The target is a DUF302 domain-containing protein from Pseudomonadota.

Target sequence: MSARRIWPWLLIVAAALSASSQAAEPGVVVRSVKGDFADVEERVLIALQNRGLVLNYTAHIGTMLERTGKDIGRPRLLYRDAQMLEFCSVVVSRDTMEADPRNIVFCPYSIAIYTLPKEPGRVYVAYRKPPAIGSDQSVKALRAVGKLLDDIADEALK

Starting binder: DALRRELEALSEERVRVLDELLSRLDPDSKQAKLVREAKKAHPKYMTSLFRQAAESGDGEALIRKAIALLRERIAYRRSQLAAV

In silico complex, binder last:
Amino acid sequence: MSARRIWPWLLIVAAALSASSQAAEPGVVVRSVKGDFADVEERVLIALQNRGLVLNYTAHIGTMLERTGKDIGRPRLLYRDAQMLEFCSVVVSRDTMEADPRNIVFCPYSIAIYTLPKEPGRVYVAYRKPPAIGSDQSVKALRAVGKLLDDIADEALK
Amino acid sequence: DALRRELEALSEERVRVLDELLSRLDPDSKQAKLVREAKKAHPKYMTSLFRQAAESGDGEALIRKAIALLRERIAYRRSQLAAV
């Protein structure tokens, strides 16, 4: 009549679910490395530059959140540093829109770089891969975007 | 064509700052390796930028964004140089 005989099995299931939910975050990639924010930012820029990708703009999200947080009475620091680098690929973007004009919603592509206040010396690189949806042509083109983002992150974090 | 000349001047300044850093860094350090990689990527970036600016209906906007980026990257490297 002890709840303890059932509890160990429930704990095992809960642990498995936690691991599964981490792996079931589709389209969002979050990776990290020990290092400095500025070094990882430079590696991402180098990876873009090696592919001839021109940066559209850098969003200084950490600075924006810190400044606006004070203005709205929410001063808790969410990031130590945070930037989002926005770019397009002339060919890869065009392939997606030729396949389906609705794929414009996935442009521009971006890579976020951030550090957390409680994790000094760890730098996160994160990005959203478009879902591979629609016709076979659209799926192929959208997967090429995901591969481009993965390849940039792989080069930057090697 | 003042914007183009400004961009070319910043491009040359970036290379000079990277070279000065390399002359002062331990050549076996991770910092020196990263600076060499940045220097190696720079000419391809500049070539791609000028080509895309020439092909764009809004090439001036691309050049202005590149100027802002190069200024940020030069400032970062100058601060690193001051710390060496």
């Amino acid at each position: 009549m002890s709840a303890r005989r059932i509890w160990p099995w429930l704990l095992i299931v809960a642990a498995a679910l936690s691991a599964s939910s981490q792996a079931a975050e589709p389209g969002v990639v979050v990776r990290s490395v020990k290092g400095d924010f500025a070094d990882v930012e430079e590696r991402v820029l180098i990876a873009l530059q090696n592919r001839g990708l021109v940066l559209n703009y850098t969003a200084h999200i950490g600075t924006m959140l810190e400044r606006t947080g004070k203005d709205i009475g929410r001063p808790r620091l969410l990031y130590r540093d945070a930037q989002m680098l926005e770019f397009c690929s002339v060919v890869v973007s065009r392939d997606t829109m030729e396949a389906d004009p609705r794929n414009i919603v996935f442009c521009p592509y971006s890579i976020a770089i951030y550090t957390l206040p409680k994790e000094p010396g760890r730098v996160y690189v994160a990005y959203r891969k478009p879902p591979a949806i629609g016709s076979d042509q659209s799926v192929k083109a959208l997967r090429a975007v995901g591969k481009l983002l993965d390849d940039i992150a792989d080069e930057a974090l090697k | 064509d003042a914007l183009r000349r400004e961009l070319e001047a910043l491009s040359e300044e970036r290379v000079r700052v990277l070279d000065e850093l390399l002359s002062r860094l331990d050549p076996d350090s991770k910092q020196a390796k990263l600076v060499r990689e940045a220097k190696k990527a720079h000419p391809k970036y500049m070539t791609s930028l000028f080509r895309q600016a020439a092909e764009s209906g809004d090439g001036e906007a691309l050049i202005r964004k590149a100027i802002a980026l190069l200024r940020e990257r030069i400032a970062y490297r100058r601060s690193q140089l001051a710390a060496v």

All structures and binding effects described here were predicted by computation, and none was measured.

The first step was Arg73Lys, in the binder's third helix. Arg73 formed salt bridges with the target's Glu41 and Glu42 and rested against its Leu45. Predicted binding was essentially unchanged, and the mutation was not kept. Lysine still reached Glu41 and Leu45, though not Glu42, which suggests that either long, positive side chain could serve here.

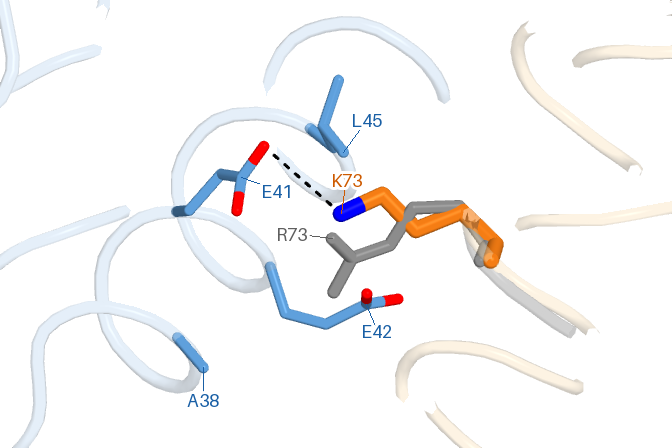
Arg73Lys, with the old side chain in gray, the new one in orange, and target residues Ala38, Glu41, Glu42 and Leu45 in blue. The close-ups each come from a single predicted structure, whose polar contacts are dashed; the text goes by what most predictions agree on, which may be fewer bonds.

The next step combined Arg14Glu in the first helix with Arg77Asp in the third. Both arginines had formed salt bridges with the target's Glu42. The modelled interaction got weaker, and the pair was dropped. No reliable binding arrangement emerged, so the new contacts were unknown. Acids facing Glu42 would plausibly turn attraction into repulsion, but their separate effects could not be distinguished.

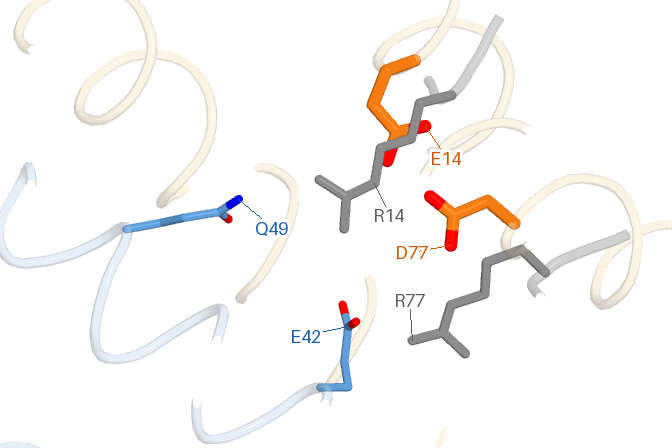
Arg14Glu and Arg77Asp, with target residues Glu42 and Gln49.

Ser48Ala changed a second-helix residue that lay against the target's Gly52 and hydrogen-bonded to its backbone. Predicted affinity increased, making this the best design so far. Alanine kept the contact without the hydrogen bond, while the binder's Gln31 gained a bond to target Asp39. Glycine leaves the backbone exposed, and a methyl group may fit against it without the cost of stripping water from a hydroxyl.

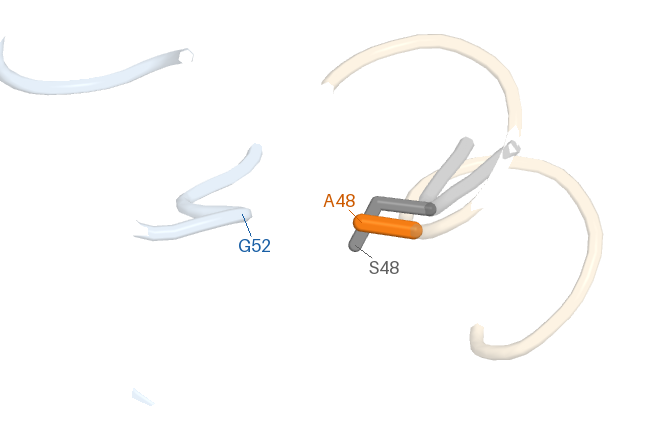
Ser48Ala, with target residue Gly52.

With Ala48 in place, Leu34Gln altered a second-helix leucine that touched the target's Asp39 and Glu42. This variant was predicted to bind more tightly and was carried forward. Gln34 took over from Gln31 in hydrogen-bonding to Asp39, and the binder's Ala41 and Tyr76 gained contacts with target Gln49 and Glu42, respectively. An amide probably suited these acidic surroundings.

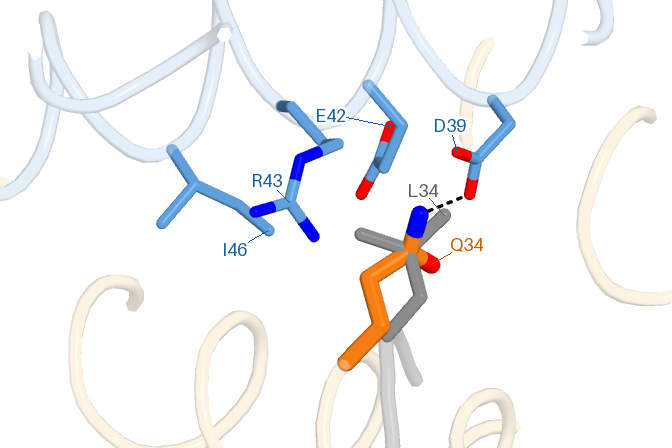
Leu34Gln, with target residues Asp39, Glu42, Arg43 and Ile46.

Ala48Asn then replaced the methyl group lying on the target's Gly52. Predicted affinity decreased sharply, so alanine stayed. Asparagine still touched Gly52, and the binder's Lys44 even gained a hydrogen bond to the backbone of target Asn50. The contacts did not explain the loss, although a larger polar group may be hard to accommodate so near the backbone.

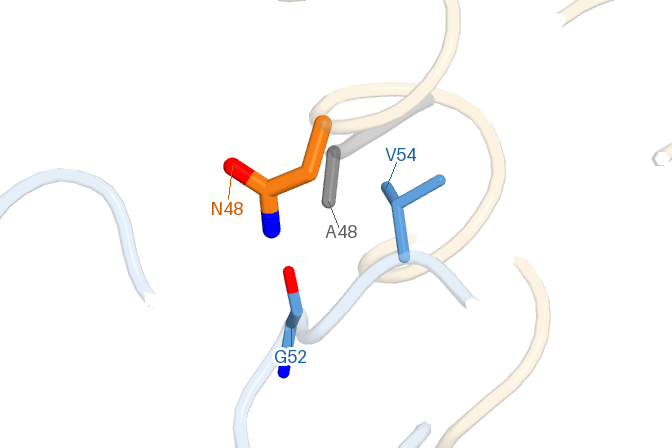
Ala48Asn, with target residues Gly52 and Val54.

The following step paired Arg14Thr with Ala38Trp. Arg14 had supplied a salt bridge to the target's Glu42, and the binder's Ala38, in the second helix, had touched target Ile46. The modelled interaction became much weaker, and neither mutation was kept. Thr14 made no lasting contact, whereas Trp38 spread across target Glu42, Leu45, Ile46 and Gln49. The missing salt bridge, crowding by the tryptophan, or both could have been responsible.

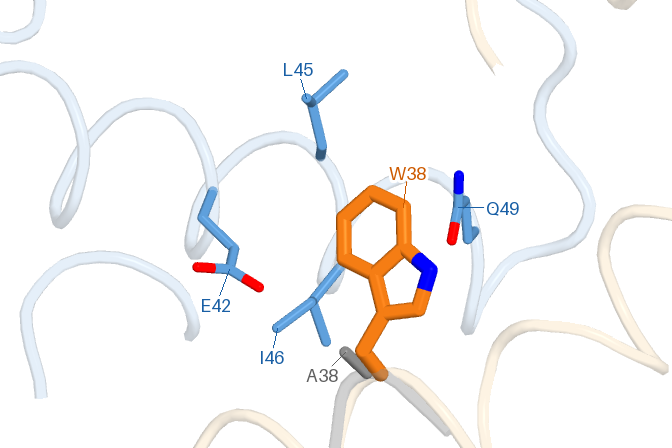
Ala38Trp, with target residues Glu42, Leu45, Ile46 and Gln49.

Arg14Glu was next tried alone, reversing the charge of a partner of the target's Glu42. Predicted binding was greatly reduced, and Arg14 was retained. The glutamate found no stable partner, and the binder adopted a different position on the target. Since both threonine and glutamate had accompanied losses, the Arg14 salt bridge probably helped to anchor the binder.

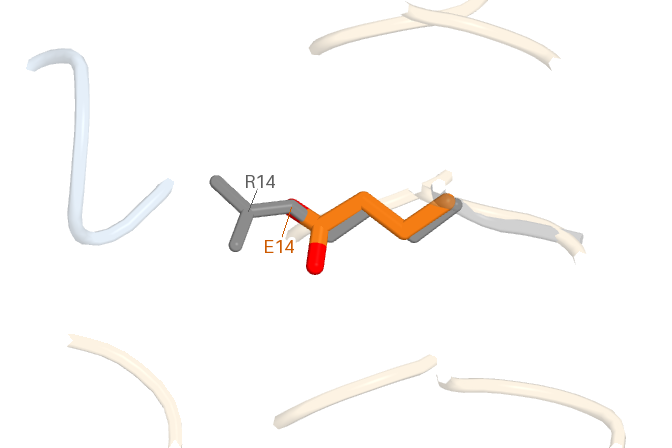
Arg14Glu, with the old binder laid onto the new pose and no target residue near enough to be drawn.

Another step combined Gln34Leu with Lys65Gln in the third helix. Gln34 had hydrogen-bonded to the target's Asp39, and Lys65 had leaned on its Asn56. Predicted affinity increased, and this became the best design so far. The restored Leu34 covered target Asp39, Glu42 and Arg43, Gln31 regained its bond to Asp39, and Gln65 settled against target Tyr57.

This design differed from the earlier Ser48Ala design only by Lys65Gln, so that mutation appeared favorable in itself, perhaps because a neutral amide lay more comfortably along the target's strand. Whether restoring leucine helped remained unknown.

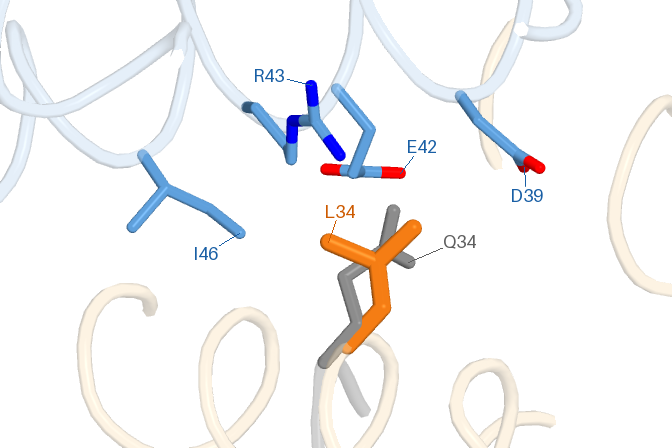
Gln34Leu, with target residues Asp39, Glu42, Arg43 and Ile46.

On that background, Tyr76Lys replaced a third-helix ring that rested on the target's Ala38 and hydrogen-bonded to its Asp39. The variant was predicted to bind far more weakly and was set aside. Lys76 formed a salt bridge with target Glu41, but the tyrosine's contacts disappeared, and binder Arg73 lost its hydrogen bond to the backbone of target Ala38 and its packing against Glu42. A flexible, charged chain may have disturbed a patch that Arg73 already served.

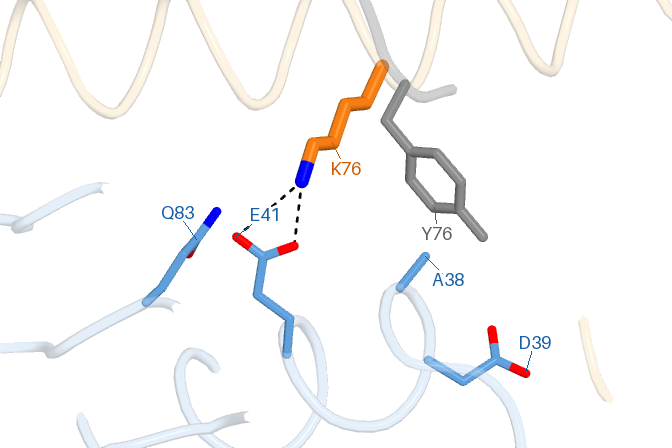
Tyr76Lys, with target residues Ala38, Asp39, Glu41 and Gln83.

Tyr45Phe was then tested together with Tyr76Lys. Tyr45, in the second helix, lay against the target's Gln49, while Tyr76 met its Ala38 and Asp39. Again there was a large decrease in predicted affinity, and both tyrosines stayed. Phe45 preserved the Gln49 contact, and Lys76 again paired with Glu41. The lysine alone had caused a large loss, so little could be concluded about the Tyr45 hydroxyl.

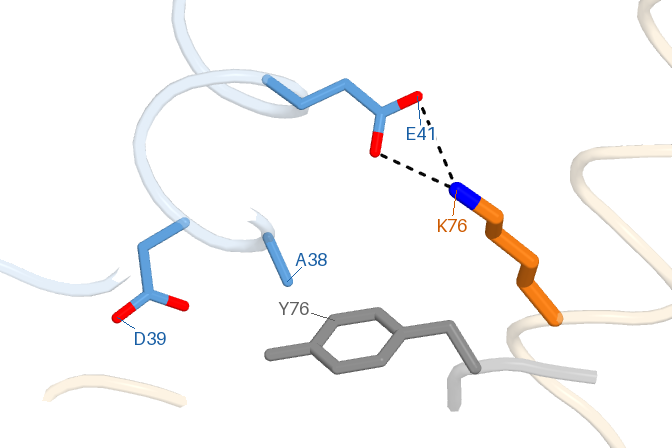
Tyr76Lys in the variant also carrying Tyr45Phe, with target residues Ala38, Asp39 and Glu41.

Leu69Phe enlarged a third-helix side chain that touched the target's Leu45. The modelled interaction was about as strong as before, and leucine was retained. Phenylalanine reached both Leu45 and Leu55 of the target, while binder Gln65 lost touch with Tyr57 and binder Leu34 with Arg43. This greasy patch seemed to accept either side chain, with the added contact perhaps offset elsewhere.

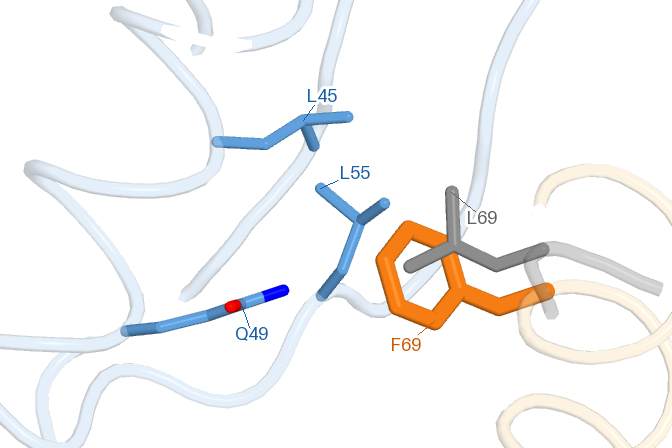
Leu69Phe, with target residues Leu45, Gln49 and Leu55.

Leu34Trp put a large ring where leucine had covered the target's Asp39, Glu42 and Arg43. Predicted binding was reduced, and the mutation was discarded. Trp34 touched target Val33, Asp39, Val40 and Arg43 and hydrogen-bonded to the backbone of Lys158. However, the binder shifted, pulling its Ala38 away from target Glu42 and Ile46 and breaking the bond from Gln31 to Asp39. Tryptophan was probably too bulky for a site that had accepted leucine and glutamine.

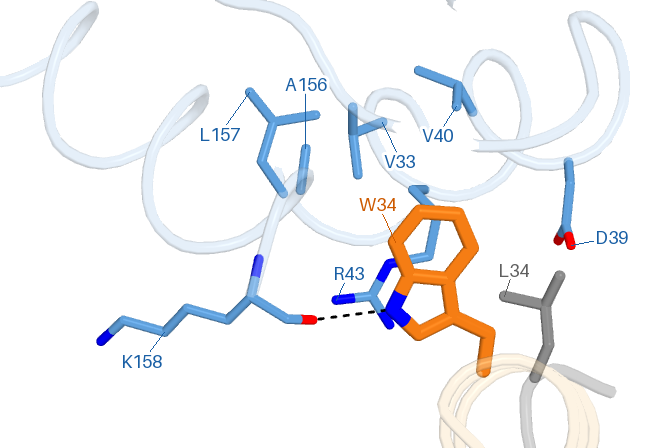
Leu34Trp, with target residues including Val33, Asp39, Val40, Arg43 and Lys158.

The next combination was Ala48Leu with Tyr76Lys, changing the residues that lay on the target's Gly52 and Ala38, respectively. The modelled interaction weakened greatly, so neither was adopted. Leu48 still touched Gly52 and Lys76 paired with Glu41, but the binder's Leu49 lost contact with target Val54. Leucine may have crowded its neighbor, although Lys76 could have accounted for the loss by itself.

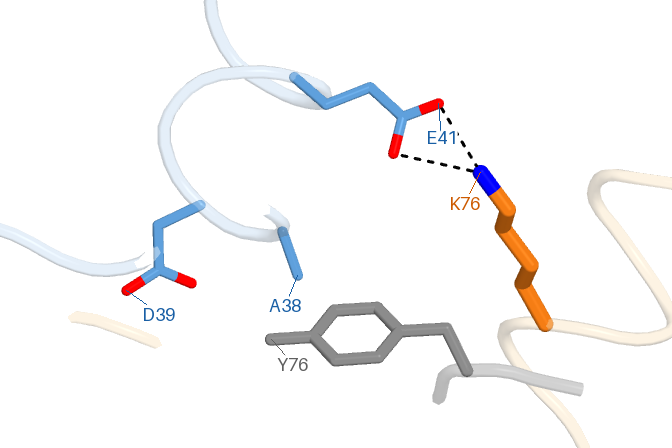
Tyr76Lys in the variant also carrying Ala48Leu, with target residues Ala38, Asp39 and Glu41.

Gln31Lys, in the second helix, was also paired with Tyr76Lys. Both original residues had hydrogen-bonded to the target's Asp39. Predicted affinity fell steeply, and the best design so far stood. Lys31 formed a salt bridge with Asp39 and Lys76 with Glu41, while binder Arg73 lost the same contacts as with Tyr76Lys alone. Opposite charges evidently did not guarantee a gain, though the effect of Lys31 itself remained unresolved.

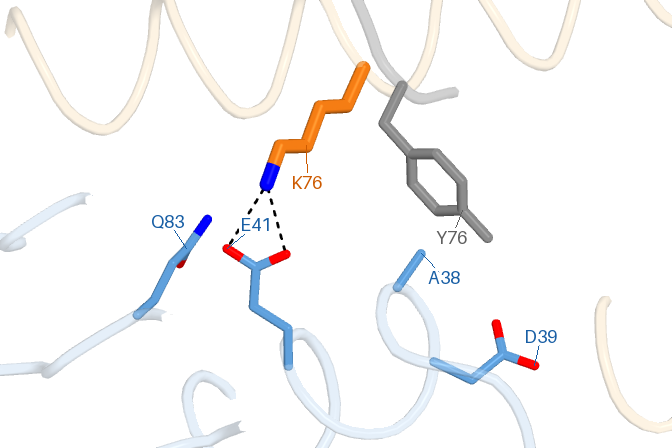
Tyr76Lys in the variant also carrying Gln31Lys, with target residues Ala38, Asp39, Glu41 and Gln83.

Tyr76His offered a smaller ring in place of the tyrosine touching the target's Ala38 and Asp39. Predicted binding was about the same, and tyrosine was kept. Histidine only grazed Ala38 and made no bond to Asp39, so the tyrosine's contacts appeared dispensable. The penalty for lysine therefore more likely came from its charge or flexibility than from losing those contacts.

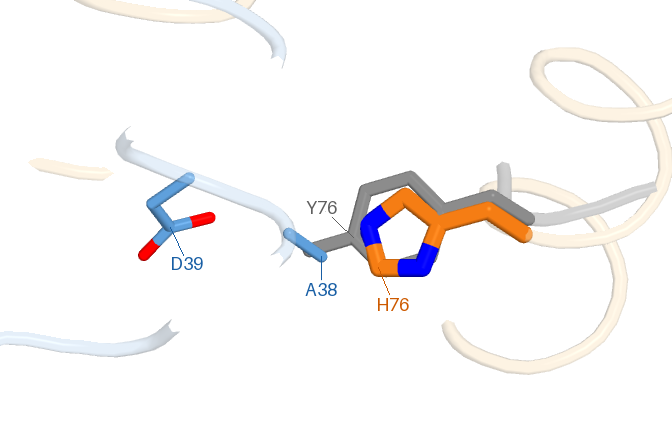
Tyr76His, with target residues Ala38 and Asp39.

The best design overall carried Ser48Ala and Lys65Gln, with position 34 back at leucine. It was predicted to bind far more tightly than the starting binder, and its interface was modelled with confidence.

Final binder: DALRRELEALSEERVRVLDELLSRLDPDSKQAKLVREAKKAHPKYMTALFRQAAESGDGEALIRQAIALLRERIAYRRSQLAAV

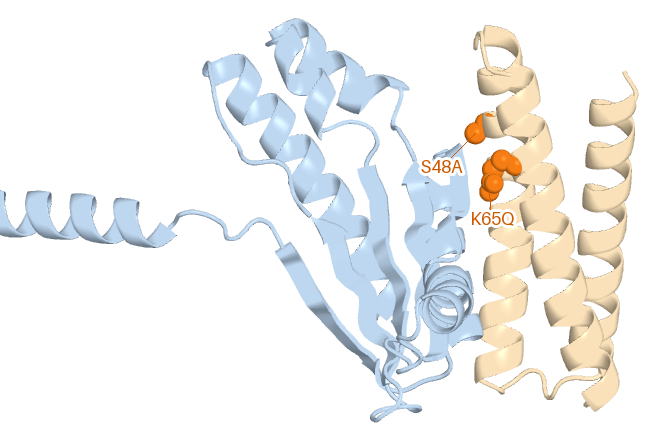
The final complex, with the target in pale blue, the binder in pale orange, and side chains that differ from the start as orange spheres.

Overall, the predictions favored positive binder residues around the target's Glu41 and Glu42: arginine at 14, arginine or lysine at 73, and probably arginine at 77, which was never changed alone. They also favored a small alanine at 48 against target Gly52 and a neutral glutamine at 65 beside target Tyr57. Position 34 accepted leucine or glutamine, 69 leucine or phenylalanine, and 76 tyrosine or histidine. The binder's Ala38, Tyr45 and Leu49 provided further packing on target Ile46, Gln49 and Val54, respectively, although their individual importance was not established.

The predictions argued against an acid at 14, asparagine at 48, tryptophan at 34 and lysine at 76. In these models, extra bulk or a new salt bridge was often worth less than preserving the fit around it.